How does a binder hold on to a surface that is part grease and part charge? Our target, a NIPSNAP family protein from Dickeya, sets methionine-bearing helices beside strands lined with polar side chains. A nanobody covering this site must fit the nonpolar surface and compensate the polar groups for the water they lose.

Here is the target: MMSVFQLRTYTLKTAAAASQYAEIWYRHIESLKLFHIATHGVFRPQENDRQVVALVSYADGVDIQATTLAYMSSDAFHADMAGFEMAMIENVEETQLVALPASPLQ

And here is our starting nanobody: QVQLQESGGGLVQAGGSLRLSCTTSGFTYPIFVDSWFRQAPGEEREFVGAIDSLNGSTDYADSVKGRFTISRDNAKNTFYLQMNSLKTEDTAVYYCARKFFPAFGRLKRVWGQGTQVTVSS

The predicted pose of the binder on its target:
């Protein structure tokens, strides 16, 4: 079994927007489970108060694009995002990762 | 792949009104932000306003608040910029843009080709 990991870095227009988006991620942790996407951590970079970083994973063989499209179209996602202005997200960067052998996270 | 085309630009007197349209076509992700930008000769492209696909939430540059309104008609795949109380300093090429939130990779933005708005005194 080999999960595909993604490290996602969100850059927000303001520190306040980043704090708001970080709290949305508490809800995303649960809603992502409905789509079999696991969250392994959500973080704030200590040296950039406009960013939120999340580490998620998908089961091996999952069509990531199709799964994410379904999630972003779902009622659960829209409920998580209620009251948030998407224009506040300036940038999203993603790194796909595969765990090394013996890595604690598999 | 999404494509954008502006229309509705032209010459208008100060104090007048003009409505720009941006027609979208092609593949789109369910979450996106539609925006208007403008660029006067010799200046950098500046943000005018935006509307999101999620809530229809809008955001505007301070210089246009209360005078400009962004709206969207999903049935026509078109979003608009209603410009009222126009000033000579609103003269610029206006660009529409869509910012995508894709499943993976970097956030992506596409641009229209621009439409000229000229405000005469």
């Amino acid at each position: 079994m080999m999960s595909v990991f993604q490290l996602r870095t969100y850059t927000l227009k303001t520190a306040a927007a980043a704090s708001q988006y970080a709290e949305i991620w508490y809800r995303h942790i649960e809603s992502l489970k409905l789509f079999h996407i696991a969250t392994h951590g959500v973080f704030r970079p200590q040296e950039n108060d406009r960013q939120v970083v999340a580490l998620v994973s998908y089961a091996d063989g999952v069509d990531i694009q199709a799964t994410t499209l379904a999630y972003m179209s779902s009622d659960a996602f829209h409920a998580d995002m209620a009251g948030f202005e998407m224009a506040m997200i300036e940038n999203v960067e993603e790194t796909q990762l595969v765990a090394l052998p013996a890595s604690p996270l598999q | 792949q999404v494509q954008l085309q502006e229309s509705g630009g032209g010459l208008v007197q100060a104090g007048g009104s003009l409505r720009l349209s941006c027609t979208t076509s092609g593949f789109t992700y369910p979450i996106f932000v539609d925006s208007w930008f403008r660029q006067a000769p010799g200046e950098e492209r500046e943000f005018v306003g935006a509307i999101d696909s999620l809530n229809g939430s809008t955001d505007y540059a301070d210089s246009v608040k209360g005078r400009f309104t962004i709206s969207r008609d999903n049935a026509k795949n078109t979003f608009y910029l209603q410009m009222n109380s126009l000033k000579t300093e609103d003269t610029a090429v206006y660009y529409c843009a869509r910012k995508f939130f894709p499943a993976f990779g970097r956030l992506k933005r596409v641009w229209g080709q621009g439409t000229q708005v000229t405000v005469s005194s």

Numbering runs sequentially along each chain, with no antibody scheme. All structures and binding effects are computed, and experiments might tell us something different.

## Leu54 to Pro, Gly105 to Ala

We begin in two of the binder's loops. Leu54, in CDR2, rests against the target's His78, Met81 and Met86, while the backbone of Gly105, in CDR3, hydrogen-bonds to its Glu94. The predicted effect of proline and alanine on affinity is strongly detrimental. No reliable bound structure emerges. Proline may sacrifice leucine's nonpolar contact, but either replacement could be responsible.

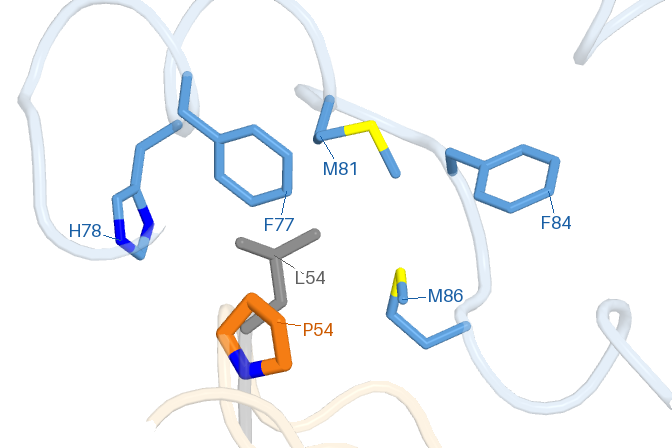
Leu54 to Pro on the earlier pose, with the old side chain gray, the new one orange, and target residues, including His78, Met81 and Met86, blue. Throughout, dashed lines are the polar contacts of just the one model drawn; the description keeps to bonds found in a majority of the models.

## Phe104 to Pro

In CDR3, Phe104 leans on the target's Gln65. Here is the call for proline: predicted binding is about flat, so we keep the starting design. Pro104 meets the target's Arg8, Thr68 and Met72, and its backbone bonds to Tyr10. But backbone hydrogen bonds to target Val92 and Glu94 disappear, so gains and losses may cancel.

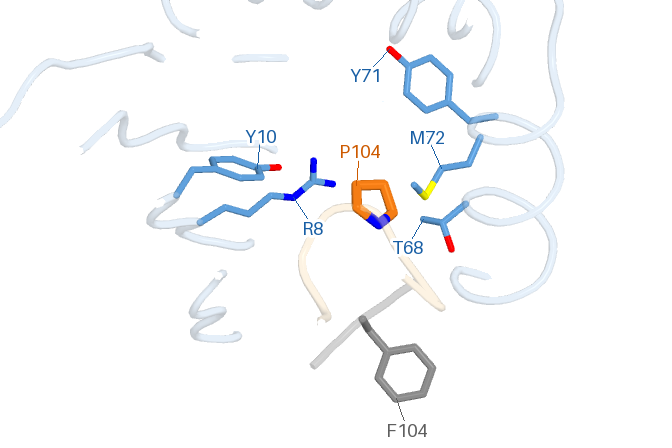
Phe104 to Pro in the new pose, near target Arg8, Tyr10, Thr68 and Met72.

## Pro30 to Leu

Over in CDR1, Pro30 touches the target's Leu69 and Met72. With leucine there, the binder ends up with weaker predicted binding. Leu30 keeps Leu69 but trades Met72 for Ser73, and the loop may miss proline's stiffness.

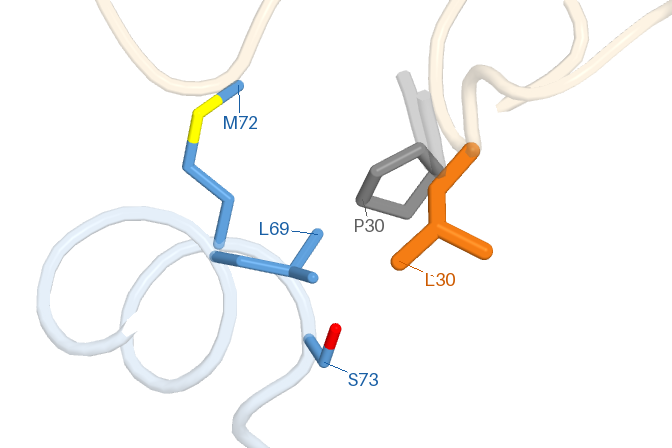
Pro30 to Leu, beside target Leu69, Met72 and Ser73.

## Ile31 to Glu, Gly105 to Thr

The binder's Ile31 nestles among target Met72, Phe77 and Met86, and Gly105 bonds to target Glu94. The mutant with glutamate and threonine is predicted to behave as a severely compromised binder. It finds no convincing placement. Burying a charge among greasy residues is a likely cost, though threonine may contribute.

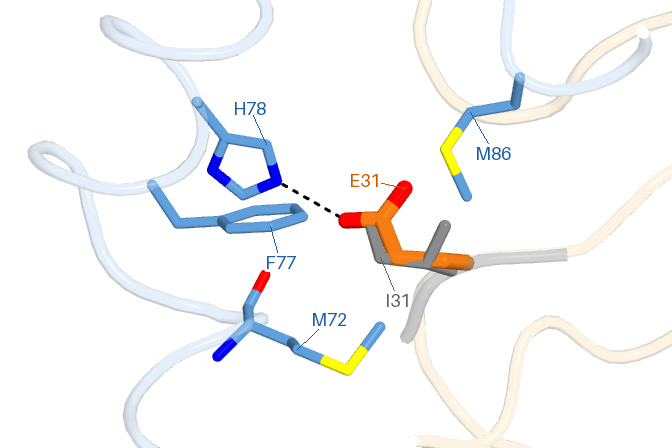
Ile31 to Glu, with target Met72, Phe77 and Met86.

## Pro30 to Glu, Asn55 to Trp

Pro30, you recall, lies against target Leu69 and Met72, while Asn55 in CDR2 hydrogen-bonds to the backbone of target Phe84. The expected effect of this pair on affinity is very damaging. We have no trustworthy complex to inspect, but glutamate may suit the nonpolar patch poorly, and tryptophan may be too bulky to preserve asparagine's bond.

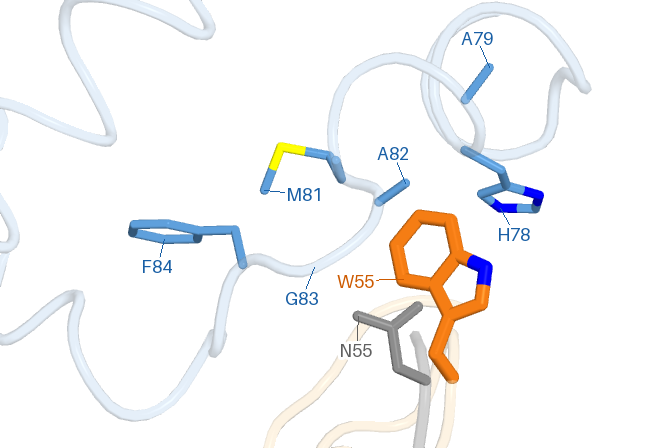
Asn55 to Trp, near target Met81, Gly83 and Phe84.

## Ile31 to Phe, Lys99 to Val

Ile31 occupies the target's Met72, Phe77 and Met86 cluster, and Lys99 in CDR3 bonds to the backbone of target Ile89. The call for phenylalanine with valine: predicted binding is sharply down. The binder's position becomes uncertain. The ring could crowd the cluster, and valine's side chain cannot donate lysine's hydrogen bond.

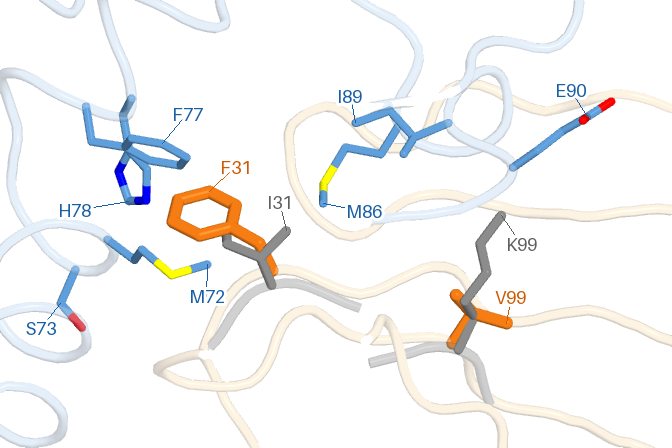
Ile31 to Phe and Lys99 to Val, with target Met72, Phe77, Met86 and Ile89.

## Ile31 to Phe, Leu54 to Ile

Both of these binder residues touch target Met86, with Ile31 also reaching Phe77 and Leu54 reaching Met81. As for this pair, the binder is expected to end up binding far worse. No dependable complex appears. Both replacements are nonpolar, which suggests that shape matters at one position or both.

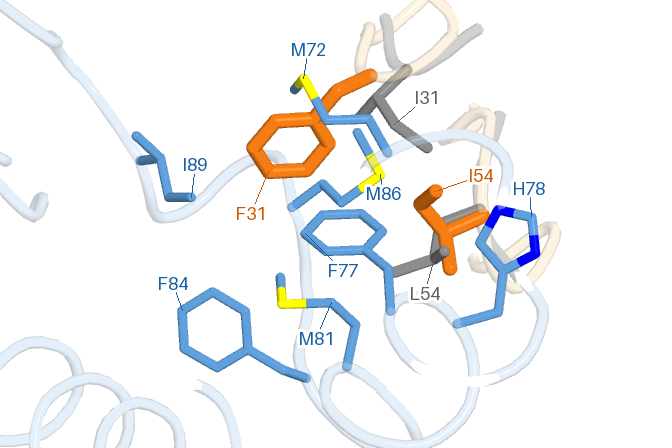
Ile31 to Phe and Leu54 to Ile, around target Phe77, Met81 and Met86.

## Ser57 to Ile, Arg109 to Lys

Ser57 in CDR2 only grazes target Glu85, and Arg109 in CDR3 makes no lasting contact. This mutant behaves, in prediction, as an improved binder, and we carry both replacements forward. Ile57 now lies against Glu85, Lys109 stays uninvolved, and binder Asn55 gains a bond to the backbone of target Met81. The contacts point toward isoleucine, though neither replacement is tested alone.

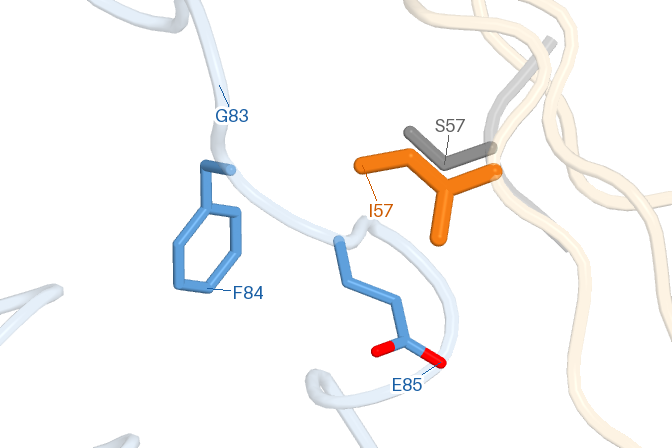
Ser57 to Ile, beside target Gly83, Phe84 and Glu85.

## Ala103 to Ser, Phe104 to Pro

In the best design so far, Ala103 touches target Thr68, while Phe104 merely brushes Gln6, Thr68 and Glu94. The predicted effect of serine and proline on affinity is beneficial, and both stay. Ser103 makes little contact, but Pro104 settles against target Arg8, Thr68 and Met72, its backbone bonding to Tyr10. Proline was neutral earlier, so the difference may lie in the serine or in the changed surroundings, where phenylalanine had little contact to lose.

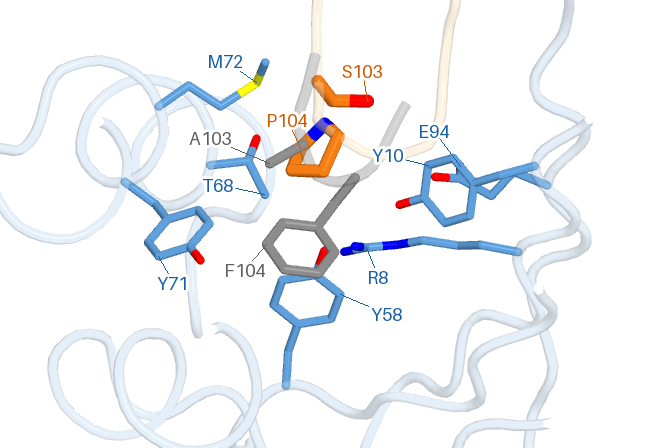
Ala103 to Ser and Phe104 to Pro in the new pose, with target Arg8, Tyr10, Thr68 and Met72.

## Asp59 to Arg, Lys99 to Phe

Asp59 in CDR2 sits near another negative charge, target Glu85, and Lys99 now bonds to the target backbone at Ala87 and Ile89. Here is the call for arginine with phenylalanine: computed binding is far down. No clear binding arrangement remains. Losing lysine's bonds may outweigh any relief of repulsion.

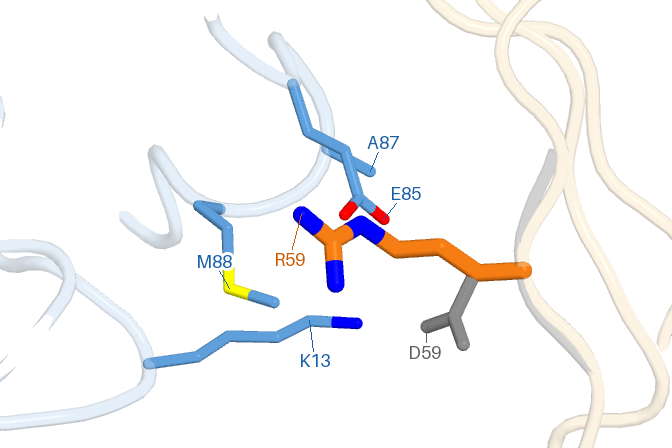
Asp59 to Arg on the earlier pose, near target Lys13 and Glu85.

## Pro104 to Trp, Gly105 to Met

The binder's Pro104 engages target Arg8, Tyr10, Thr68 and Met72, while Gly105 skims the target's strands. With both enlarged, the binder ends up with much weaker modelled binding. Trp104 touches target Gln65 instead, and Met105 hardly reaches Glu94. The loop seems to give up proline's seat for little return.

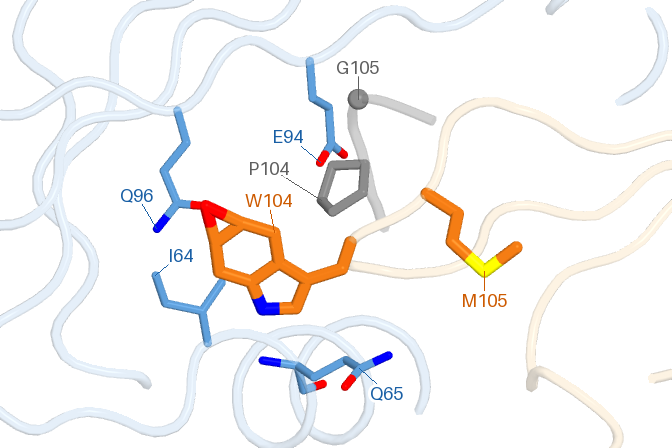
Pro104 to Trp and Gly105 to Met in the new pose, with target Gln65 and Glu94.

## Thr58 to His, Gly105 to Lys

Thr58 in CDR2 has no stable partner, and Gly105 lies lightly near target Arg8, Tyr10 and Glu94. The mutant is predicted to behave as a much poorer binder. His58 stays uninvolved, Lys105 only grazes Glu94, and binder Pro104 loses its bond to Tyr10. Lysine may displace CDR3 without earning a salt bridge.

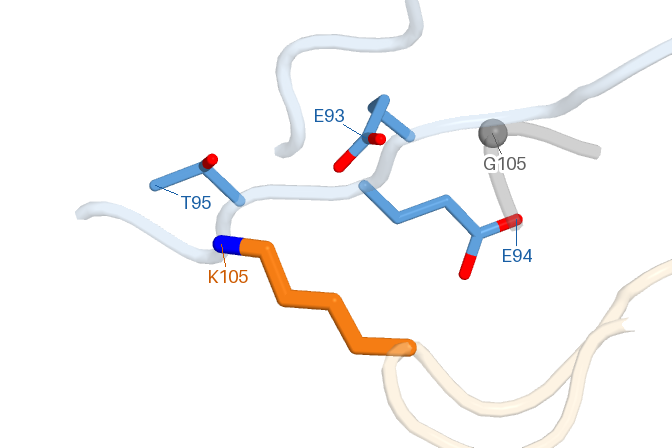
Gly105 to Lys in the new pose, beside target Glu93, Glu94 and Thr95.

## Leu54 to Tyr, Asp59 to Asn

Back in CDR2, Leu54 spans target His78, Met81 and Met86, and Asp59 neighbors target Glu85. The expected effect of tyrosine and asparagine on affinity is detrimental. Asn59 does hydrogen-bond to Glu85, but Tyr54 retains only Met81, and binder Asn55 loses its bond to that residue. The poorer fit around position 54 probably dominates.

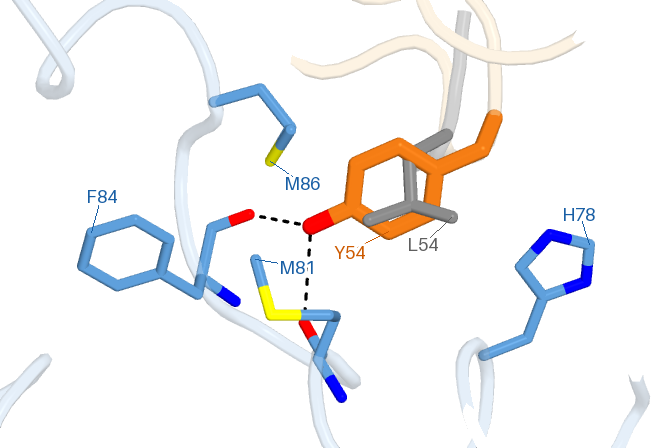
Leu54 to Tyr, with target His78, Met81 and Met86.

## Ser53 to Thr, Ile57 to Ser

The binder's Ser53 has no regular contact, while Ile57 covers target Gly83 and Glu85. The call for threonine with serine: predicted binding is steeply down. Thr53 gains no partner, Ser57 scarcely meets Glu85, and Asn55 loses its bond to target Met81. This fits isoleucine supporting CDR2, although threonine might also disturb the loop.

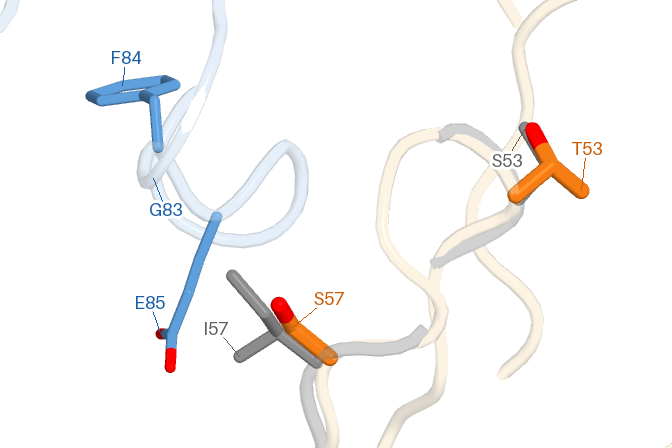
Ser53 to Thr and Ile57 to Ser, with target Gly83, Phe84 and Glu85.

## Asp59 to Lys, Leu107 to Phe

Asp59 is still near target Glu85, and Leu107 in CDR3 lies along target Asn91 and Val92. As for lysine with phenylalanine, the binder is predicted to end up binding far worse. It cannot be placed reliably, so contacts cannot tell us which replacement does the harm.

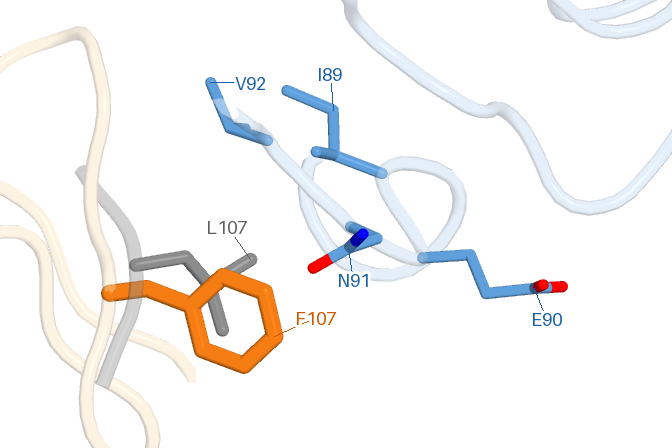
Leu107 to Phe, near target Ile89, Asn91 and Val92.

## Ile57 to Glu

Now Ile57, resting on target Gly83 and Glu85, changes alone. The glutamate mutant behaves as a compromised binder in the prediction. That snug contact is gone, and a negative charge sits near Glu85. Lost packing and repulsion probably both count.

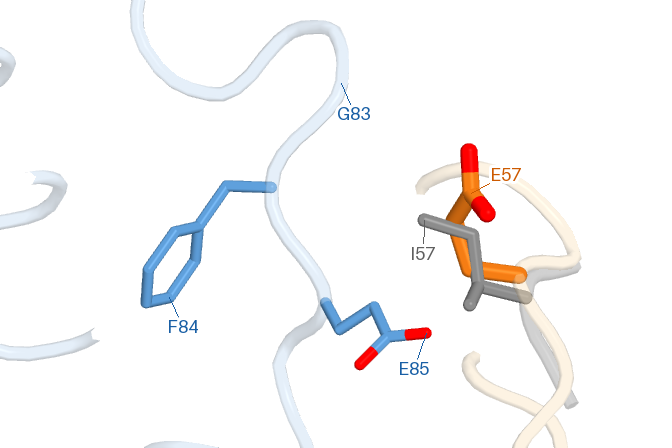
Ile57 to Glu, beside target Gly83 and Glu85.

## Gly105 to Tyr

The binder's Gly105 makes only glancing contact with target Arg8, Tyr10 and Val92 through Glu94. The predicted effect of tyrosine on affinity is beneficial, and it joins the best design so far. Tyr105 reaches target Gln6, Arg8 and Glu94 on the strands, and Ile64 and Thr68 on a helix. The binder's Pro102 gains a backbone bond to target Gln65, and its Leu107 shifts onto target Ile89. A flat ring with a polar tip plausibly suits this mixed surface better than flexible methionine or lysine, though those came with other replacements.

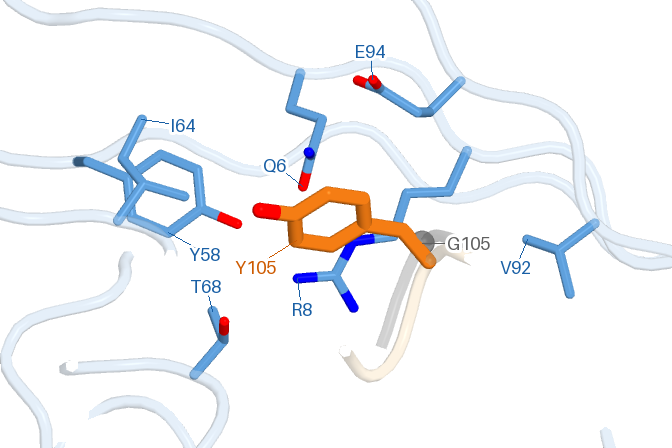
Gly105 to Tyr, among target Gln6, Arg8, Ile64, Thr68 and Glu94.

## Asp52 to Leu, Tyr105 to Phe

Asp52 in CDR2 touches target Met86 and hydrogen-bonds to its backbone, while Tyr105 bridges the target's strands and helix. Here is the call for leucine with phenylalanine: expected binding is far down. No credible complex emerges. Leucine cannot make aspartate's bond, but losing tyrosine's hydroxyl may matter too.

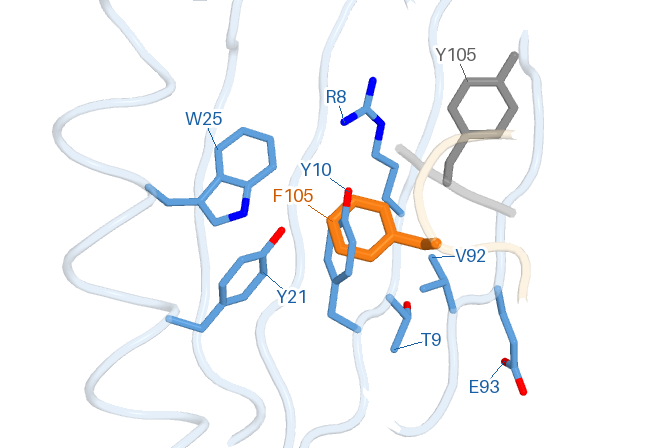
Tyr105 to Phe on the earlier pose, with target Arg8, Tyr10 and Val92.

## Asp52 to Gln, Asp59 to Arg

The binder's Asp52 holds the backbone of target Met86, and Asp59 now forms a salt bridge with target Lys13, close to Glu85. With glutamine and arginine, the binder ends up with far weaker predicted binding. Gln52 bonds to the target backbone at Phe84 and Met86, and Arg59 pairs with Glu85. Yet the Lys13 bridge goes, as do the hydrogen bonds from binder Asn55 and Pro102. Attractive new contacts apparently fail to repay the disrupted network.

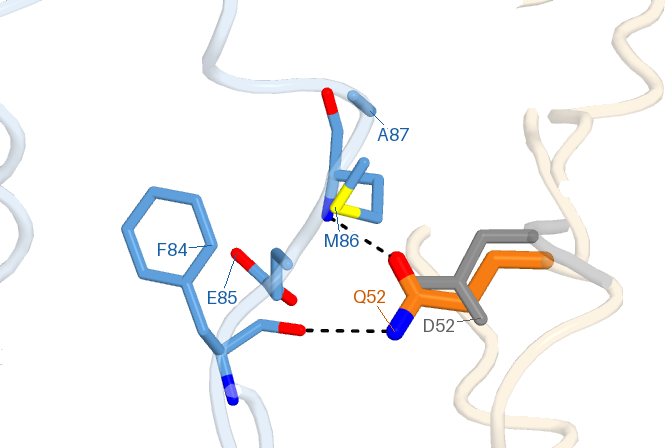
Asp52 to Gln, near target Phe84, Glu85 and Met86.

## What this target wants

The overall best design carries Ile57, Ser103, Pro104, Tyr105 and Lys109. Its interface is modelled with confidence, and it is predicted to bind far better than the start.

Here is its sequence: QVQLQESGGGLVQAGGSLRLSCTTSGFTYPIFVDSWFRQAPGEEREFVGAIDSLNGITDYADSVKGRFTISRDNAKNTFYLQMNSLKTEDTAVYYCARKFFPSPYRLKKVWGQGTQVTVSS

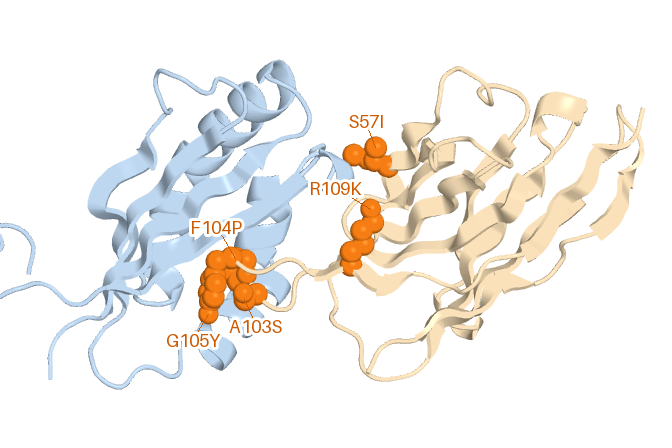
The whole final complex, with the target pale blue, the binder pale orange, and side chains that differ from the start as orange spheres.

So what should you take away? The predictions favor a nonpolar core around target Met86, built from binder Ile31, Val33, Leu54 and Phe101. Around it, they favor side chains that hydrogen-bond to the target's backbone, as Asp52, Asn55 and Lys99 do, with nonpolar Ile57 against target Glu85. In CDR3, they favor Pro104 by target Tyr10, at least alongside Ser103, and Tyr105 spanning strands and helix, the only gain traced to a single replacement.

They argue against leucine at binder position 30 and a negative charge at 57. Less certainly, because the replacements came in pairs, they discourage reshaping or charging the core, replacing the backbone-bonding residues, and putting a positive charge at 59, where target Lys13 is a neighbor as well as Glu85.